# Designing a minibinder for a KEOPS complex Pcc1-like subunit

Target, from a Thermoprotei archaeon: MSNYTALISISSPSKKISDALFKAIYPDSEERKITPKGSVKVSLSGNTIVIEVFAKDLTGLRAIVNSYLRNLMAAKRCIDRLNTLKHSTATGEDF

Starting binder: MDELEIIIESPTAKIRIKETKKGKTTVTEVKIYFPDTGLEITIKVKSDDDDAEDIVADLYPLLN

Here is the predicted structure of the unmutated complex.
């Protein structure tokens, strides 16, 4: 009956952003990551990334969730930098 | 009485935290919206006898 689960859903109106974030957090060689703290499954459905986390205790759940959020925020900052450069270039080329 | 909602706004993110307790089960939902990109992150945590507020407390450093 006791469960320690987390569901992280990341939605974007841009498929390009969703695809980039998915690539950043989904290791090519590990479709399902199993650790001593629990298990994680990462999937993409349309523009929504779903991270399913199962852990043995709250400490493990917290560690896994924070690890993925840290990676997600790093990837988002990289995407933000690229969008800033693309926006500046697009503005310079627009009539 | 069994529901708590907190809304936090900053220039870069809008955060909504909702905690619902029903019996022994606690469900904590955190929604983070980034207006610049339209990106929305939803974190839903379910536990039978523990409080997920520690996870929420860890989110602020990561978002800043």
């Amino acid at each position: 009956m006791s469960n320690y689960t987390a569901l992280i859903s990341i939605s974007s109106p841009s498929k390009k952003i969703s695809d980039a974030l998915f690539k950043a957090i989904y290791p090519d060689s590990e479709e399902r990551k199993i650790t001593p703290k629990g298990s994680v499954k990462v999937s993409l459905s349309g523009n929504t990334i779903v991270i399913e986390v199962f852990a043995k205790d709250l400490t493990g759940l917290r560690a896994i969730v924070n690890s993925y959020l840290r990676n997600l925020m790093a990837a988002k900052r990289c995407i933000d930098r690229l969008n800033t450069l693309k926006h500046s270039t697009a503005t310079g080329e627009d009539f | 009485m069994d529901e708590l909602e907190i809304i936090i706004e900053s220039p870069t993110a809008k955060i909504r935290i909702k905690e619902t307790k029903k019996g022994k089960t606690t469900v904590t939902e955190v929604k983070i919206y980034f207006p610049d990109t339209g990106l929305e992150i939803t974190i839903k945590v379910k536990s039978d006898d523990d409080d997920a507020e520690d996870i929420v407390a860890d989110l602020y450093p990561l978002l800043n």

All structures and outcomes here come from computed predictions, not measurements.

## The binder's edge strand and helix

What follows from changing the binder's threonine 37 to alanine, isoleucine 41 to tyrosine, aspartate 48 to glutamate and leucine 63 to alanine? Ile41 packs against target Ile10 and Leu72, and Asp48 against target Ser2; Thr37 and Leu63 contribute little contact.

Prediction: The modelled interface deteriorates sharply, with no reliable pose. Tyrosine may overcrowd Ile41's nonpolar site, though no substitution is isolated.

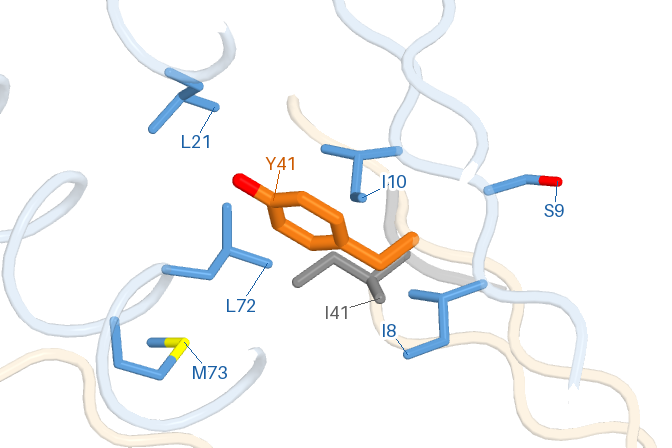
Isoleucine 41 to tyrosine, overlaid on the earlier pose near target Ile10 and Leu72, with the old side chain gray, the new orange and the target blue. Throughout, dashed lines are the polar contacts of just the one model drawn; the description keeps to bonds found in a majority of the models.

What about aspartate 36 to arginine, lysine 46 to arginine, aspartate 48 to proline and leucine 62 to isoleucine? Asp36 lacks steady contact, Lys46 pairs backbones with target Thr5, Asp48 meets target Ser2, and Leu62 grazes target Met73.

Prediction: Computed binding goes up, making this variant the current lead. Pro48 rests against target Asn3 and Tyr4, and Ile62 against target Asn66, Leu69 and Arg70. Either added packing could explain the gain.

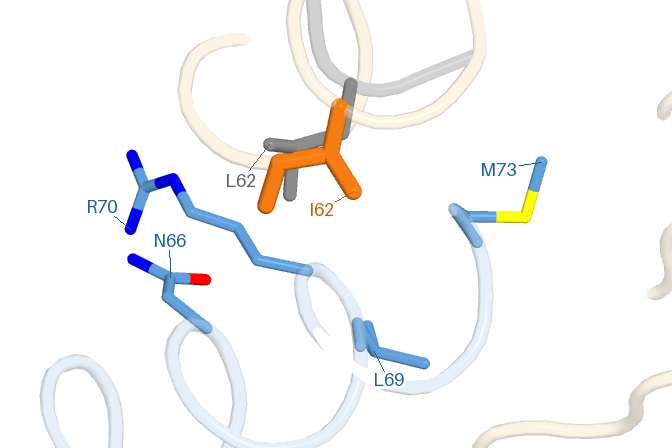
Leucine 62 to isoleucine beside target Asn66, Leu69, Arg70 and Met73.

Does leucine 63 to alanine matter alone? Leu63 now touches target Met73.

Prediction: The substitution is predicted to be harmful. Ala63 loses that contact, and binder Ile62 leaves target Asn66 and Arg70, suggesting that leucine helps seat the helix end.

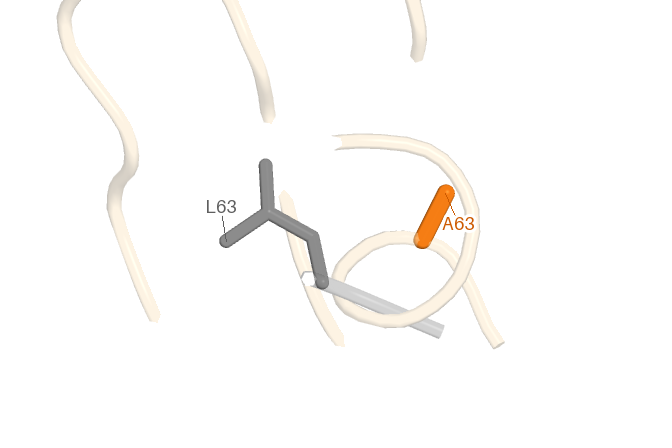
Leucine 63 to alanine, with the old binder overlaid on the new pose.

How does serine 47 to valine fare? Ser47 lies against target Tyr4.

Prediction: Predicted binding is essentially unchanged, so the current lead stays. Val47 keeps the contact, and binder Asp51 gains a hydrogen bond to target Tyr4. Losses may offset this: binder Asp58 leaves target Asn66, and binder Leu63 leaves target Met73.

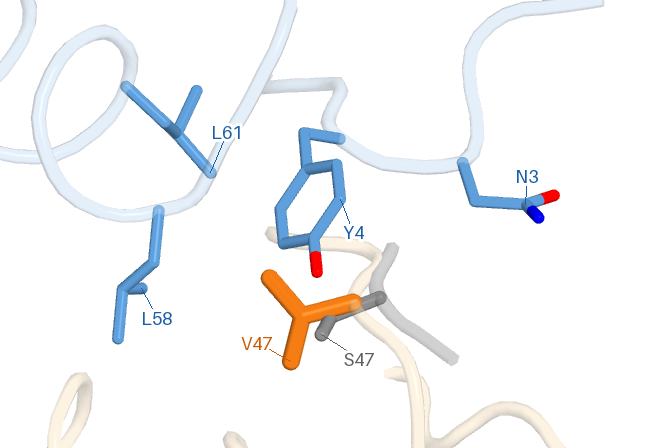
Serine 47 to valine near target Asn3, Tyr4, Leu58 and Leu61.

What happens with arginine 46 to lysine, leucine 59 to methionine, leucine 63 to glutamine and asparagine 64 to leucine? Arg46 pairs backbones with target Thr5, and Leu63 contacts target Met73. Leu59 and Asn64 only brush target Leu69 and Arg77, respectively.

Prediction: Computed binding goes down. Lys46 keeps the pairing, Met59 reaches target Val65 and Leu69, and Leu64 replaces residue 63 against target Met73. These gains may not offset losing Leu63 and binder Asp58's hydrogen bond to target Asn66.

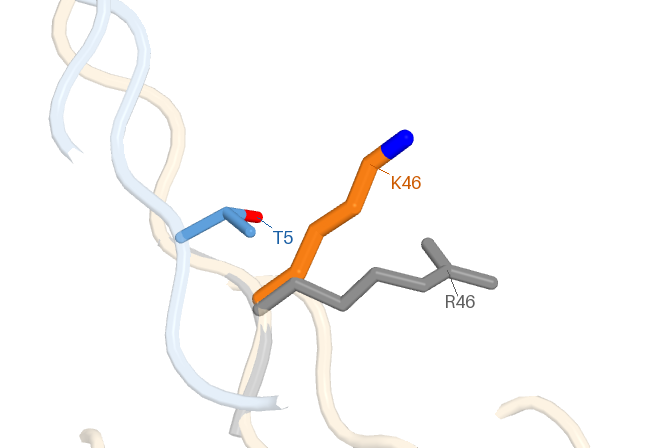
Arginine 46 to lysine beside target Thr5.

## The binder's periphery

What does threonine 25 to isoleucine do? Thr25 has no stable target contact.

Prediction: It is predicted to be harmless but is not kept. Ile25 also stays clear of the target, which probably explains the indifference.

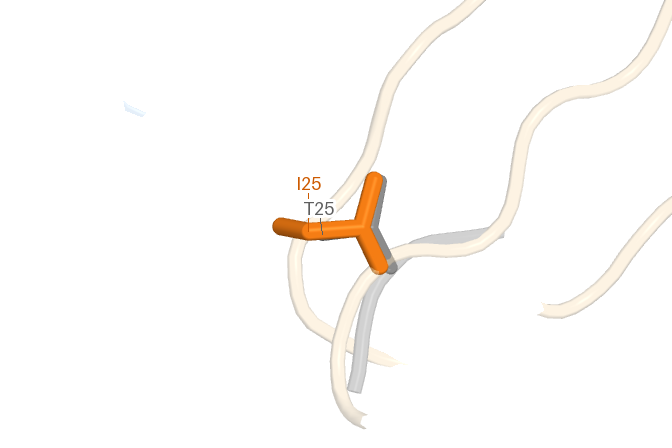
Threonine 25 to isoleucine, with no target residue close enough to draw.

And threonine 37 to serine? This loop residue skims target Pro13 and Asp80.

Prediction: Predicted binding is about the same, and the current lead stands. Ser37 only skims target Pro13 and Lys76, so the lost methyl group seems unimportant.

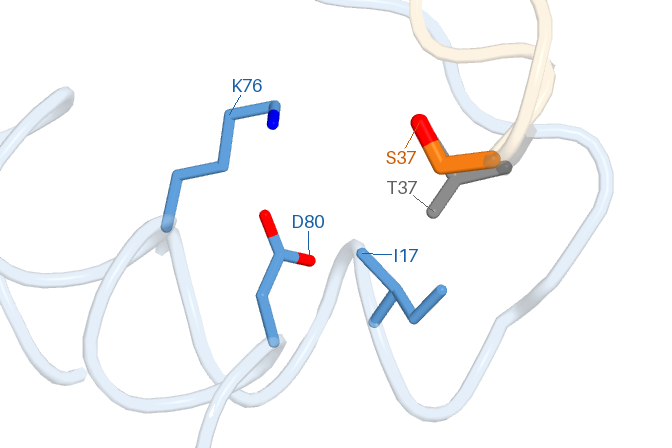
Threonine 37 to serine near target Ile17, Lys76 and Asp80.

What comes of aspartate 49 to phenylalanine? Asp49 hydrogen-bonds to target Tyr4.

Prediction: Predicted binding is reduced. Phe49 packs against that tyrosine, but its ring apparently cannot make up for a polar partner.

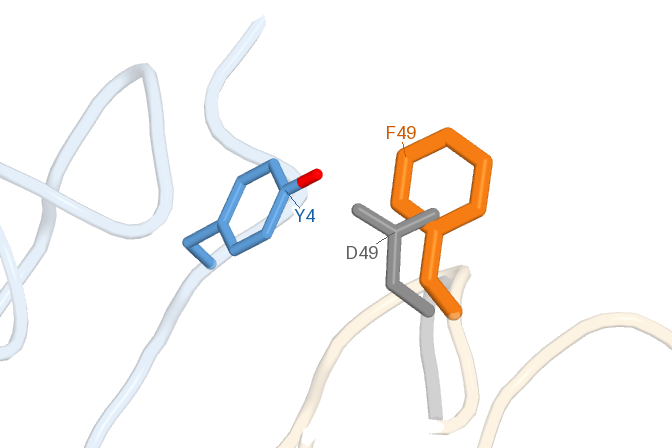
Aspartate 49 to phenylalanine beside target Tyr4.

## The target's strand and helix face

How do glutamate 40 to methionine, isoleucine 41 to leucine, aspartate 54 to tyrosine and leucine 59 to phenylalanine fare together? Glu40 pairs backbones with target Ser11, Ile41 contacts target Ile10 and Leu72, Asp54 meets target Arg62, and Leu59 brushes target Leu69.

Prediction: The modelled interface deteriorates. Met40 and Tyr54 keep their partners and Phe59 packs against target Leu69, but Leu41 loses target Leu72, and binder Leu39 and Ile62 shed contacts. Isoleucine's branching may fit position 41 better.

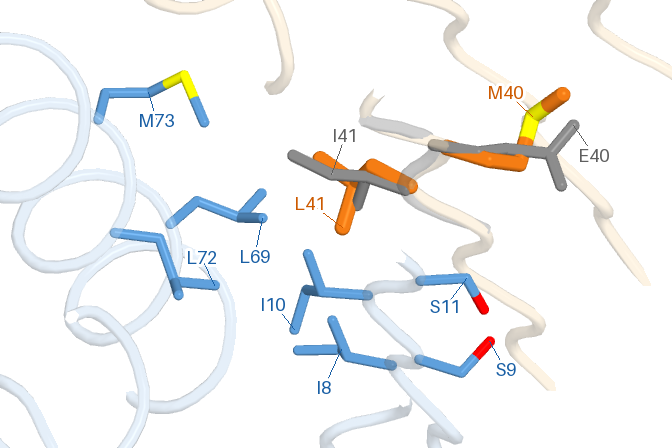
Isoleucine 41 to leucine and glutamate 40 to methionine near target Ile10, Ser11 and Leu72.

What results from phenylalanine 34 to asparagine with asparagine 64 to tyrosine? Phe34 lies against target Met73 and Lys76; Asn64 grazes target Arg77.

Prediction: Computed binding goes down. Neither new residue holds a contact, and binder Leu39 loses target Leu21. Removing the ring that covered the methionine and lysine's carbon chain is a likely cause.

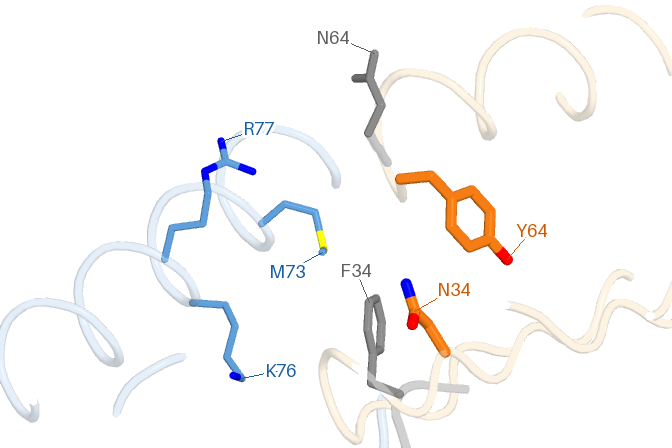
Phenylalanine 34 to asparagine and asparagine 64 to tyrosine near target Met73, Lys76 and Arg77.

What about phenylalanine 34 to tyrosine with aspartate 54 to isoleucine? Phe34 covers target Met73 and Lys76, and Asp54 touches target Arg62.

Prediction: Predicted binding is improved, and this becomes the current lead. Tyr34 preserves the ring's contacts, while Ile54 spans target Leu58 and Arg62. The extra nonpolar packing plausibly helps, though either substitution could contribute.

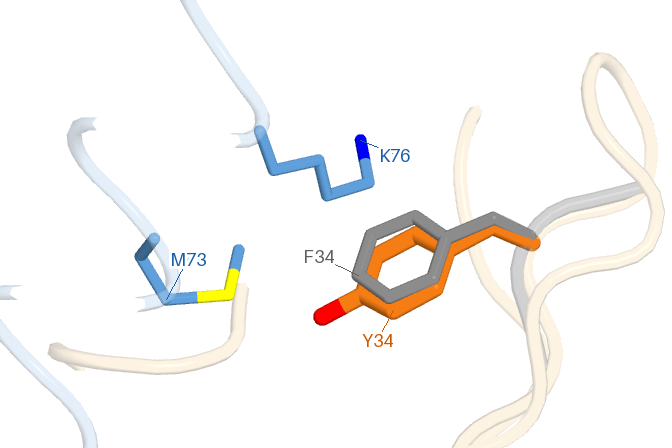
Phenylalanine 34 to tyrosine beside target Met73 and Lys76.

What follows from tyrosine 34 to glutamate, glutamate 40 to isoleucine, valine 45 to tyrosine and leucine 59 to valine? Tyr34 covers target Met73 and Lys76, and Glu40 pairs backbones with target Ser11. Val45 and Leu59 touch the target only lightly.

Prediction: Computed binding goes down steeply. Glu34 forms a salt bridge with target Lys76 but sits near the like-charged target Asp80. Tyr45 reaches target Leu61 and Val65, Ile40 keeps its pairing, and Val59 loses contact. Binder Leu39 leaves target Ile10, Ser12 and Leu21, so lost packing and repulsion may outweigh the gains.

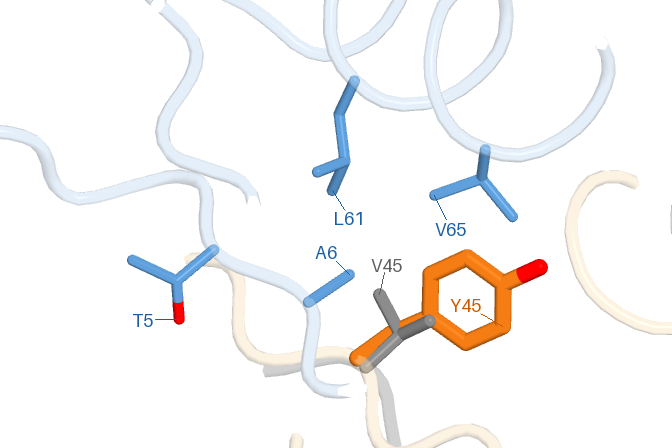
Valine 45 to tyrosine near target Thr5, Ala6, Leu61 and Val65.

## Around target Tyr4 and Arg62

What does serine 47 to valine do in the current lead? Ser47 still touches target Tyr4.

Prediction: The modelled interface improves, giving a new current lead. Val47 keeps the contact, while binder Asp51 packs against target Tyr4 and takes over hydrogen bonding from binder Asp49. Binder Asp58 now retains target Asn66, perhaps explaining why this previously neutral substitution helps.

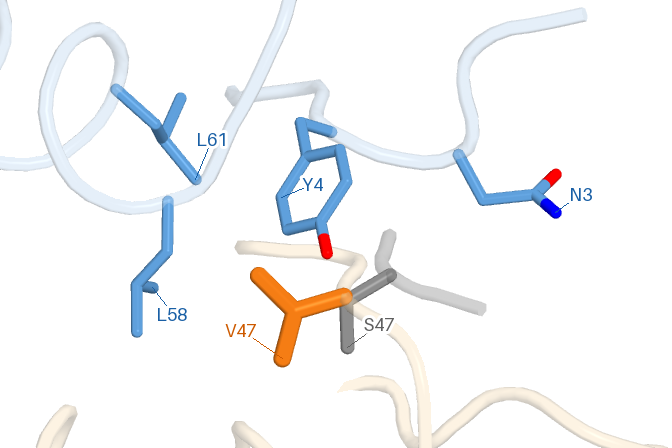
Serine 47 to valine beside target Asn3, Tyr4, Leu58 and Leu61.

How about isoleucine 54 to proline with isoleucine 55 to leucine? Ile54 spans target Leu58 and Arg62; Ile55 grazes target Leu58.

Prediction: Predicted binding is greatly reduced. Pro54 scarcely reaches target Arg62, and Leu55 has no steady contact. Binder Glu53 gains a salt bridge to target Arg62, but binder Asp58 loses its hydrogen bond to target Asn66. Proline, lacking a backbone NH, may distort the helix.

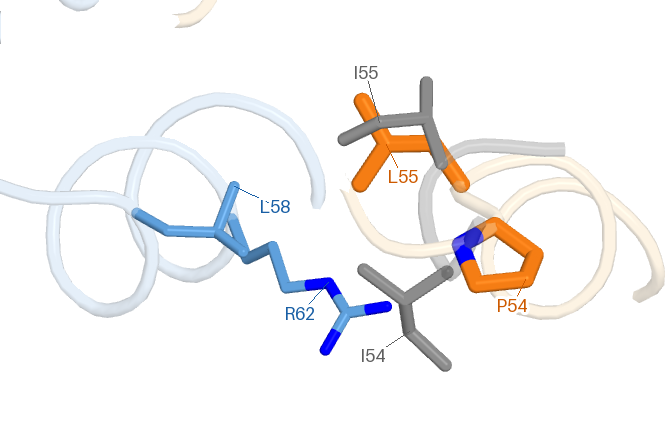
Isoleucine 54 to proline and isoleucine 55 to leucine near target Leu58 and Arg62.

## Along the target's groove

What happens with glutamate 40 to tyrosine, isoleucine 43 to leucine, arginine 46 to threonine and isoleucine 62 to tyrosine? Glu40 and Arg46 pair backbones with the target. Ile43 contacts target Ile8 and Leu69, and Ile62 contacts target Asn66, Leu69 and Arg70.

Prediction: The combination is predicted to be harmful. The pairing survives, but Leu43 loses target Leu69. Tyr62 reaches target Met73 and hydrogen-bonds to target Asn66, which binder Asp58 releases. Looser packing or this exchange could be responsible.

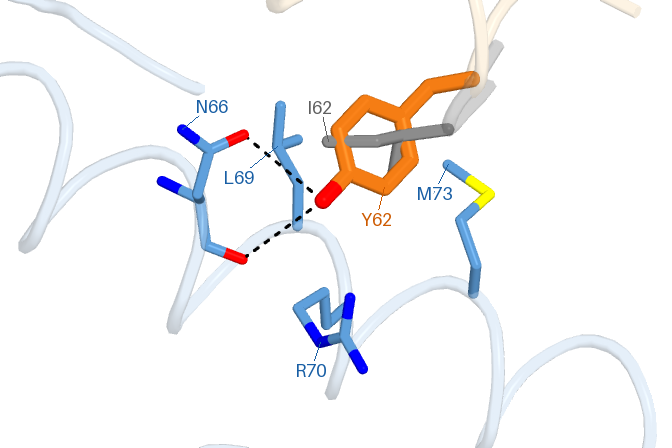
Isoleucine 62 to tyrosine beside target Asn66, Leu69, Arg70 and Met73.

What of leucine 39 to methionine with aspartate 58 to glutamate? Leu39 nestles among target Ile10, Ser12, Leu21 and Lys76. Asp58 forms a salt bridge with target Arg62 and a hydrogen bond to target Asn66.

Prediction: Computed binding goes down. Glu58 keeps both bonds, but Met39 loses target Ser12, and binder Ile41 loses target Leu72. The longer side chains may disturb a close fit.

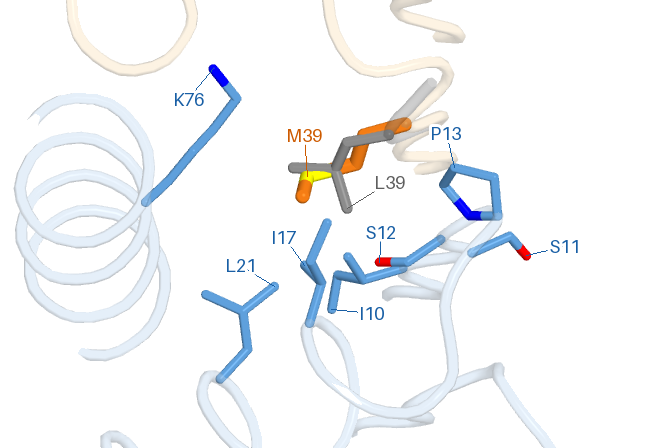
Leucine 39 to methionine near target Ile10, Ser12, Leu21 and Lys76.

## What the target wants

The best design carries Tyr34, Arg36, Arg46, Val47, Pro48, Ile54 and Ile62. Its modelled interface is confident and much improved over the start.

Its sequence: MDELEIIIESPTAKIRIKETKKGKTTVTEVKIYYPRTGLEITIKVRVPDDDAEIIVADLYPILN

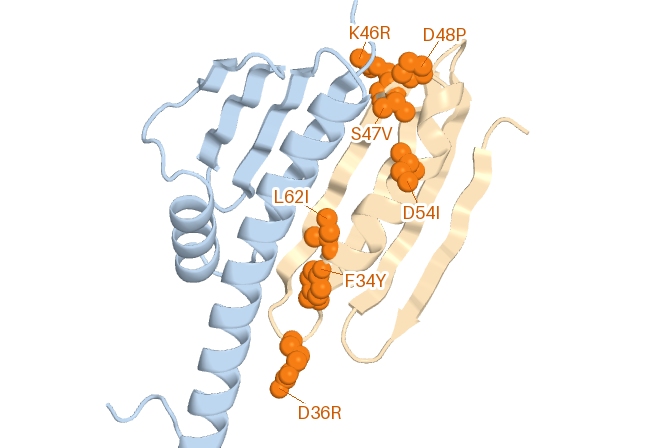
The final complex, with the target pale blue, the binder pale orange and changed side chains as orange spheres.

The predictions favor a binder strand whose positions 40, 42, 44 and 46 pair backbones with target Ser11, Ser9, Leu7 and Thr5. Between them, binder Leu39, Ile41 and Ile43 supply branched nonpolar packing against target Ile8, Ile10, Leu21, Leu69 and Leu72. An aromatic ring at binder position 34 covers target Met73 and Lys76.

They also favor compact packing from binder Val47 and Pro48 around target Tyr4, with an aspartate as its hydrogen-bond partner. On the binder's helix, Ile54 and Ile62 provide nonpolar contacts, while Asp58 links target Arg62 and Asn66.

The predictions argue against shrinking binder Leu63 and, less directly because substitutions came together, against losing the ring at 34, reshaping 39, 41 or 43, or placing proline at 54.